Shaping a minibinder for a predicted N-formylglutamate amidohydrolase

The starting design was a 63-residue minibinder that laid a loop and two helices against a predicted N-formylglutamate amidohydrolase from Roseobacteraceae. All structures and binding effects described here came from a prediction model, not from experiments.

Target: MDAQGRAPFVISGEGGTAPVVLICEHASAYIPPELDGLGLSGEAQRSHIAWDIGALDMATRLSARMGAPLISGQISRLVYDCNRPFEASDSIPEQSEVYAVPGNRGLSAADRKARFDSIHTPFHNAVSAVIDRQSALTGGQVAVITLHSFTPIYHGNKRALELGFLYHESGDLAQAATAIEAERGLMKAAVNAPYSASDGVTYSLHKHGEARGLQSVMVEVRNDLIDTYPKAQSMADHLAQTLAAAMAQVTQRGAA

Starting design: MSGGPINPEQVAFLEDELDEVLVKIAAARRHMAEHGATEFDERTLRNFLSVEDVYRRLLARGR

Predicted starting complex, target first:
Amino acid sequence: MDAQGRAPFVISGEGGTAPVVLICEHASAYIPPELDGLGLSGEAQRSHIAWDIGALDMATRLSARMGAPLISGQISRLVYDCNRPFEASDSIPEQSEVYAVPGNRGLSAADRKARFDSIHTPFHNAVSAVIDRQSALTGGQVAVITLHSFTPIYHGNKRALELGFLYHESGDLAQAATAIEAERGLMKAAVNAPYSASDGVTYSLHKHGEARGLQSVMVEVRNDLIDTYPKAQSMADHLAQTLAAAMAQVTQRGAA
Amino acid sequence: MSGGPINPEQVAFLEDELDEVLVKIAAARRHMAEHGATEFDERTLRNFLSVEDVYRRLLARGR
Repeated sequence: MDAQGRAPFVISGEGGTAPVVLICEHASAYIPPELDGLGLSGEAQRSHIAWDIGALDMATRLSARMGAPLISGQISRLVYDCNRPFEASDSIPEQSEVYAVPGNRGLSAADRKARFDSIHTPFHNAVSAVIDRQSALTGGQVAVITLHSFTPIYHGNKRALELGFLYHESGDLAQAATAIEAERGLMKAAVNAPYSASDGVTYSLHKHGEARGLQSVMVEVRNDLIDTYPKAQSMADHLAQTLAAAMAQVTQRGAA
Repeated sequence: MSGGPINPEQVAFLEDELDEVLVKIAAARRHMAEHGATEFDERTLRNFLSVEDVYRRLLARGR
């Protein structure tokens, strides 16, 4: 896998005491050099198929604003998508949107297992450990928020959607955030869009949130809205307000 | 920000999103009627119906 010792994750904001843990699985476009770019052009390696453009910059600012730890991925989703179970055919994709990924063709079961063991396992162990630590600090009520970006044009279709709030089966936080955005009126926001759990995109959210009985939401931002550092910071400041209000509403509803 | 009216531009957007989810609901119901429902199919339909409910409640506030 990565013979140069790059960890599959980074933890930042660890001193934060908020009852929130942030996860950004698709934070990096890095492909270990021994994989020879997976047979992709340099342009493809830097494109939205390799990572969630702008998501790490946004997540880093959001972590600071919320006082919450962030676990971010350091290996491209094209090498191993941490937001998929081992069994998923697209955990190591041979095709992404319009791009073939030649370096992923013909992998043996041993090669697939090696990528799982070196990327997926340590990433999710780190997420679990941070959630455990944050839960101990805060008395057990930790919200799990995953942070992603999506392309404005997908299979030739323009997307008017700017913000998506997704859930696996437990939608309290996602629905509250969507309602707050509708009231704020600054962003075109929707629930379970542009994707839903039926698209197989909620693995981490279920594994780390719903399976633990925690409130959780997956945030999808259209990447042209965060493709520069100032834009990513502005969006993070916007989301900090919506997510804080949403968490407060969910807490109030639970108390009633 | 509890229960206030929604922005008019968001109303038009949510109406389009509601139309899209209604198409997905109809397609899911046809599939289950023709092939029998798996647990995955039922969860998928339940999620679409939940989304429909969210949009209808929001749109009612904006009208």

The binder's opening loop rested near target A182 and E183. From its first helix, F13 packed against target L161, K188, A189 and A190. Its second helix ran from target S198 and E169, across V191, to a salt bridge with E183. Below, positions up to 63 belong to the binder and higher ones to the target. Each variant was built on the best design so far, called the parent.

1. Swapping E to H at position 17, F to R at 40 and L to V at 58 was computed to be strongly unfavorable. The parent's residues had packed against target A190, S198 and A179, respectively. The variant had no reliable pose, so any explanation is an inference, but the shorter valine may have fallen short of A179.

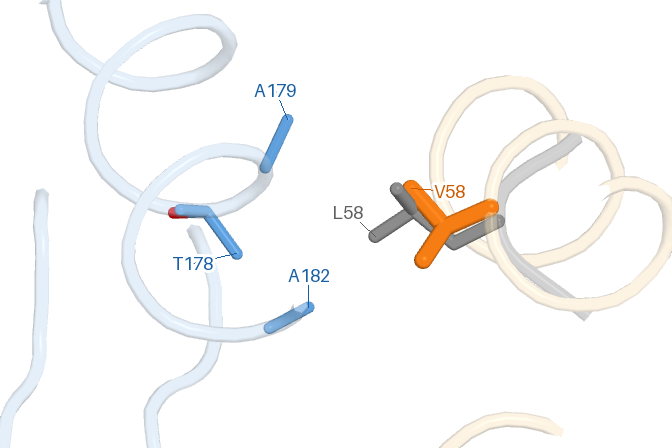
L to V at 58, overlaid on the parent's pose near target T178, A179 and A182, with the old side chain gray, the new one orange and target residues blue. Only one of the repeated predictions is pictured each time, with dashes for its possible hydrogen bonds; the text goes by what most predictions agree on, which may be fewer bonds.

2. The next variant changed I to L at position 6, N to Q at 7, F to V at 40 and R to Q at 46. It was computed to be highly unfavorable and could not be placed with confidence. I6 had leaned on target A182, N7 had made a backbone hydrogen bond to it, and F40 had covered S198. R46 had only grazed E169. Either the loop or the second helix could have lost its grip.

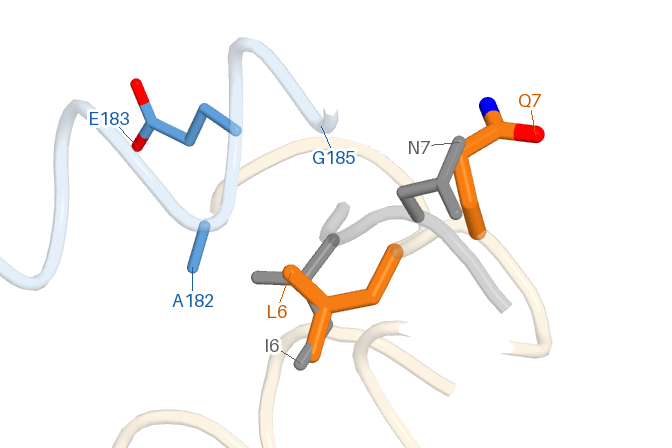
I to L at 6 and N to Q at 7, overlaid on the parent's pose beside target A182, E183 and G185.

3. L to F at position 14, with V to T at 51, was computed to be strongly favorable. L14 had hardly reached target A189, whereas the larger ring packed against T178, A182 and A189. Threonine, which is close to valine in shape, kept the packing on target V191 and added a hydrogen bond to N192. Both swaps plausibly helped, and this variant became the parent.

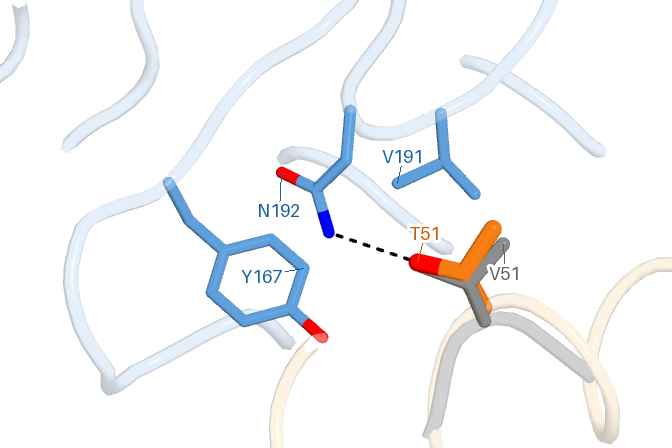
V to T at 51, with target Y167, V191 and N192.

4. A strongly unfavorable result was computed for Q to Y at position 10, F to P at 13 and R to V at 61. No dependable pose emerged. The swaps removed Q10, which had hydrogen bonded to the backbone of target M187, along with the broadly packed F13 ring and R61's salt bridge to E183. Proline may also have disrupted the first helix.

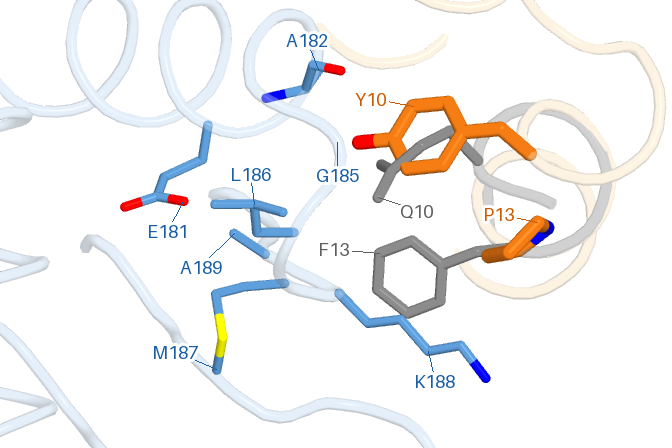
Q to Y at 10 and F to P at 13, overlaid on the parent's pose near target G185, M187, K188 and A189.

5. Changing R to N at position 46 and V to A at 54 was computed to be unfavorable. R46 had formed a salt bridge with target E169 in this parent, but asparagine made no lasting contact. Alanine still touched target Q175 but lost V191. Binder R57 gained a hydrogen bond to Q175, while S50 lost its bonds to Y167 and Q175, and L58 left A182. The smaller side chains seemed to loosen the second helix's fit.

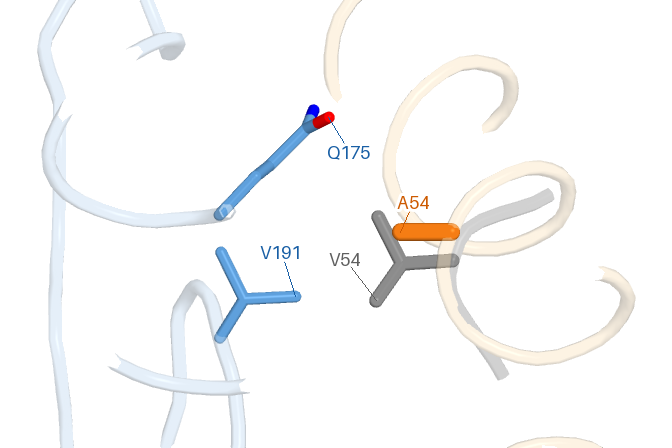
V to A at 54, with target Q175 and V191.

6. Together, E to W at position 9, E to W at 17, R to L at 43 and T to I at 51 were computed to be very unfavorable. The model found no convincing placement. Neutral replacements could not sustain the salt bridges from E9 to target K188 and from R43 to E169. Isoleucine also lacked the hydroxyl that T51 had offered to N192.

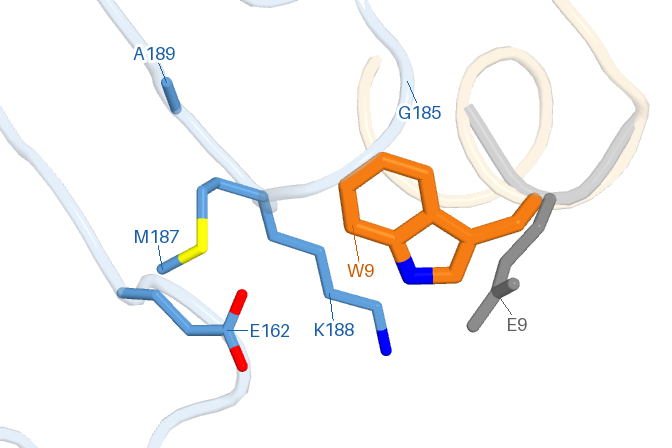
E to W at 9, overlaid on the parent's pose near target E162, M187 and K188.

7. This variant carried Q to R at position 10, F to W at 13, F to W at 14 and Y to F at 55. The set was computed to be strongly unfavorable, and its pose was uncertain. The tryptophans may have been too bulky where the phenylalanines had fitted, around target A189. Y55 had hydrogen bonded to the backbone of target V191, which a phenylalanine side chain cannot do.

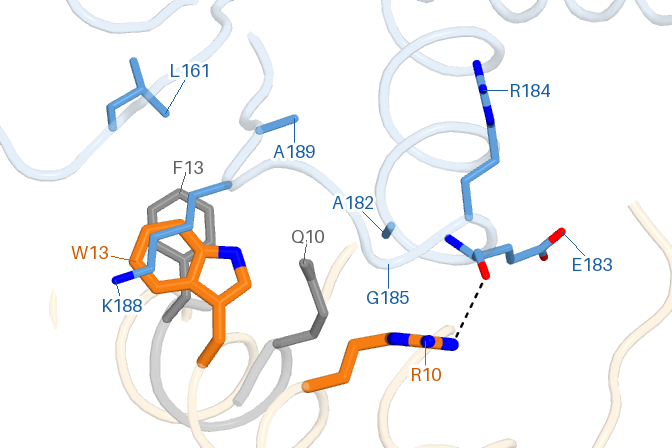
F to W at 13 and Q to R at 10, with target L161, G185, K188 and A189.

8. Swapping F to V at position 40, R to H at 46, Y to E at 55 and L to V at 58 was computed to be heavily unfavorable. Without a trustworthy pose, the cause stayed open. Every swap shortened a contact residue on the second helix, and glutamate put a charge where Y55 had covered the nonpolar target residues A190 and V191.

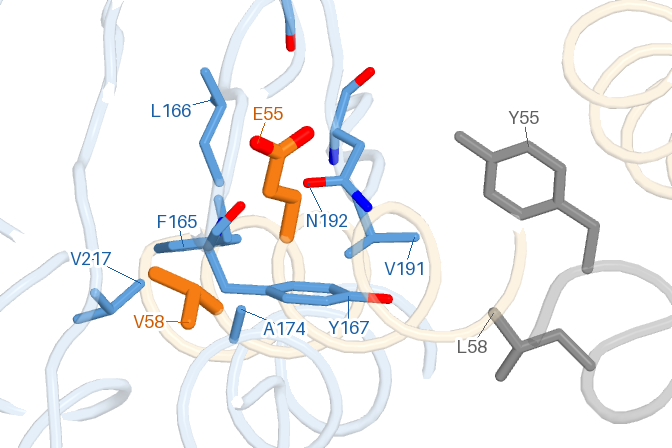
Y to E at 55 and L to V at 58, overlaid on the parent's pose with target Y167, V191 and N192.

9. G to K at position 4, E to M at 17, E to R at 42 and N to Q at 47 were jointly computed to be favorable. N47 had hydrogen bonded to target N192 and the backbone of H168. The longer glutamine bonded to the backbones of Y167, H168 and A197 while packing on Y167 and N192. K4 settled against target E183, which glycine had only brushed, and M17 kept the contact with A190. Position 42 stayed out of the interface. Glutamine's reach was a plausible contributor, though it was not tested alone, and the whole set carried forward.

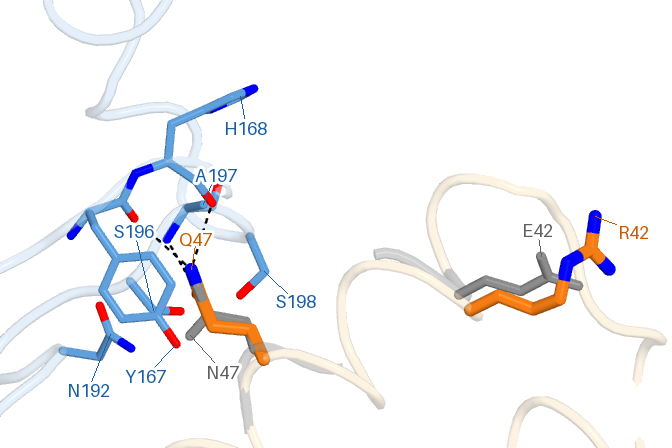
N to Q at 47 and E to R at 42, with target Y167, H168, N192 and A197.

10. Changing K to N at position 4, F to R at 14, F to Y at 48 and L to M at 58 was computed to be strongly unfavorable. There were new hydrogen bonds, from R14 to the backbone of target A182 and from Y48 to S198. However, position 4 lost target E183, position 14 lost T178, and position 58 traded A179 for T178. Binder F13 gained A160, but I6 and Q10 stopped packing on A182 and G185. The new bonds apparently did not make up for the lost packing.

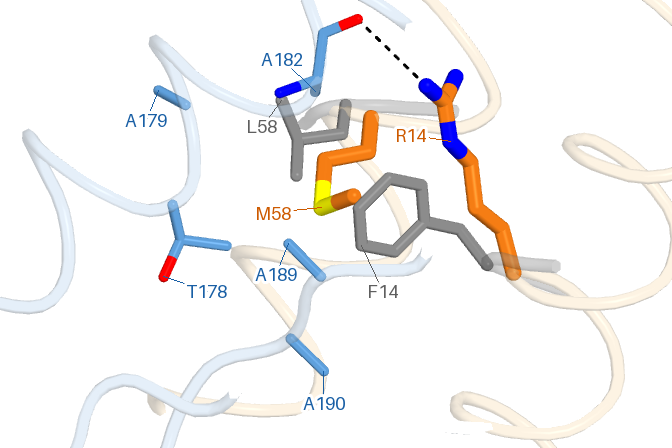
F to R at 14 and L to M at 58, with target T178, A179 and A182.

11. The computed effect of I to L at position 6, M to R at 17, S to L at 50 and L to Y at 58 was highly unfavorable. The variant had no credible pose. Leucine could not replace S50's hydrogen bonds to target Y167 and Q175, and tyrosine may have crowded the space L58 had filled beside A179 and A182.

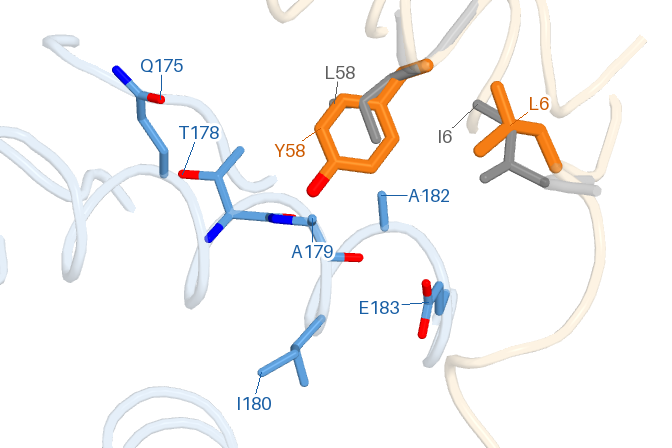
L to Y at 58 and I to L at 6, overlaid on the parent's pose near target A179, A182 and E183.

12. K to E at position 4, I to N at 6 and Q to N at 47 were computed to be strongly unfavorable, leaving the placement unresolved. Glutamate risked repelling target E183, and asparagine was a polar substitute for I6 against A182. Earlier parents had sat well with N47, so that reversal alone seemed unlikely to explain the uncertain pose.

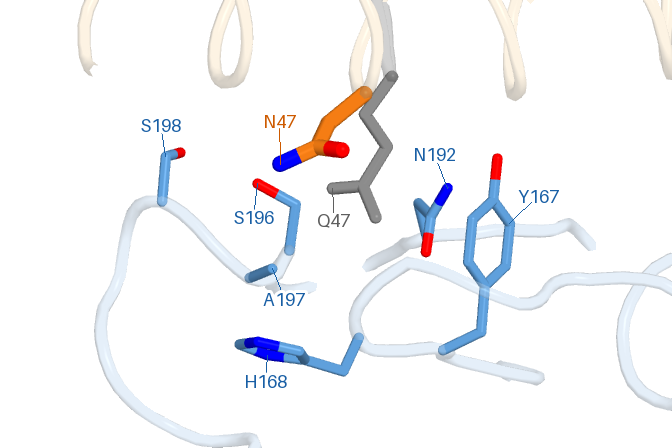
Q to N at 47, overlaid on the parent's pose with target Y167, H168, N192 and A197.

13. Swapping D to E at position 16, A to Q at 28 and S to E at 50 was computed to be favorable. E16 came just within reach of target A160, and position 28 remained away from the interface. E50 kept the hydrogen bond to target Y167 but gave up the one to Q175. These contacts did not explain the gain. The variant became the parent.

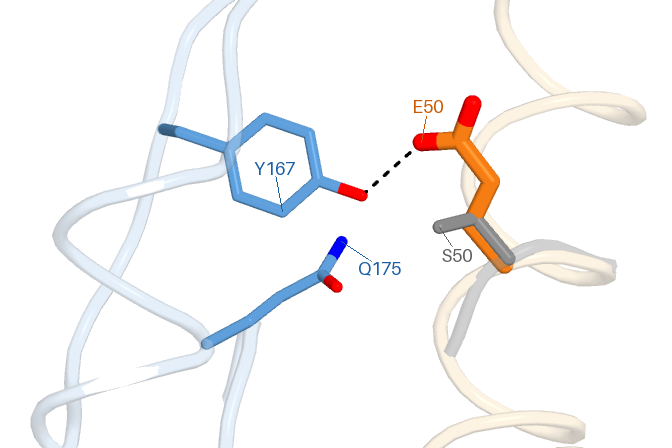
S to E at 50, with target Y167 and Q175.

14. R to W at position 43, Q to Y at 47 and F to I at 48 were computed to be very unfavorable. W43 packed on target E169, A197 and S198, but an ordinary hydrogen bond replaced the salt bridge to E169. Y47 added packing on S196 and A197 and bonded to N192, yet lost the H168 backbone. Position 48 lost its faint contact. Although binder R57 reached Q175, T51 stopped packing on V191 and L58 on A182, suggesting that the bulky rings had shifted the helix.

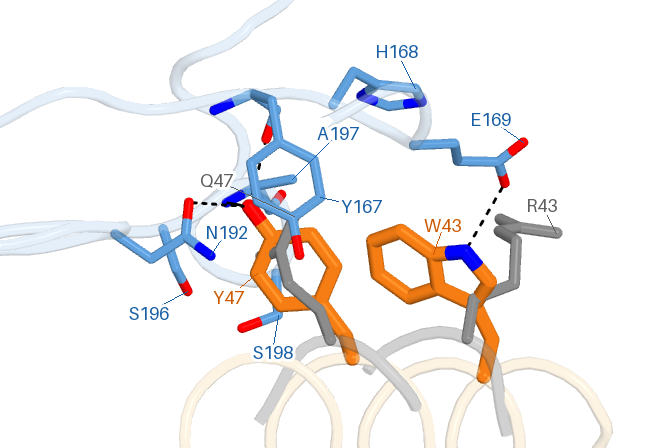
Q to Y at 47 and R to W at 43, with target Y167, H168, E169 and A197.

15. Changing F to E at position 13, E to K at 16 and F to I at 40 was computed to be strongly unfavorable. No pose could be trusted. The variant gave up the ring against target L161 and K188 through A190, as well as the one against S198. Those losses probably mattered more than E16's marginal contact with A160.

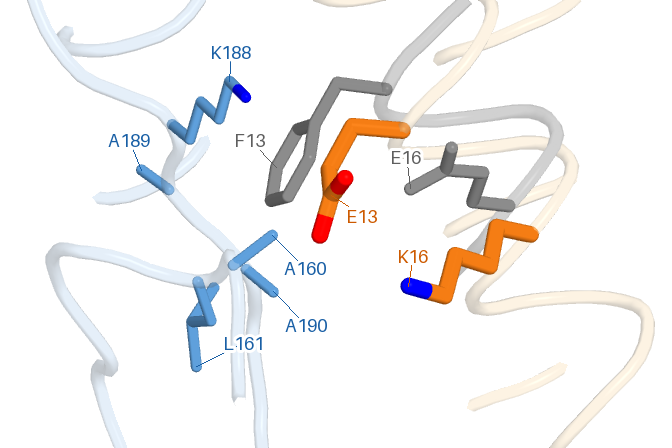
F to E at 13 and E to K at 16, overlaid on the parent's pose near target A160, L161, K188 and A190.

Variant 13 was the best overall, combining its own swaps with those of variants 3 and 9. It was computed to be far more favorable than the start, with a confidently predicted interface.

Final design: MSGKPINPEQVAFFEEMLDEVLVKIAAQRRHMAEHGATEFDRRTLRQFLETEDVYRRLLARGR

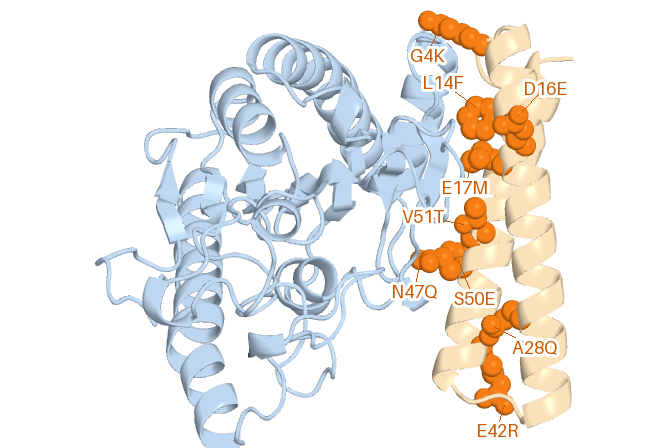
The final complex, with the target pale blue, the binder pale orange and side chains that differ from the start as orange spheres.

For this target, the predictions favored nonpolar binder side chains over the alanine-rich surface: phenylalanines at 13 and 14 around target A189, I6 and L58 at A182, and V54 and Y55 on V191. F40 covered target S198. They favored polar groups that found specific partners: Q10, Q47 and Y55 on the target backbone, T51 on N192, and serine or glutamate at 50 on Y167. Positive side chains at 4, 43 and 61 suited the acidic target residues E183 and E169.

Because swaps always came in groups, these preferences remain inferences. The predictions argued against sets that shrank the packing residues, put charges at 13, 14 or 55, removed salt bridges, or added tryptophan bulk to the interface, even when new contacts appeared.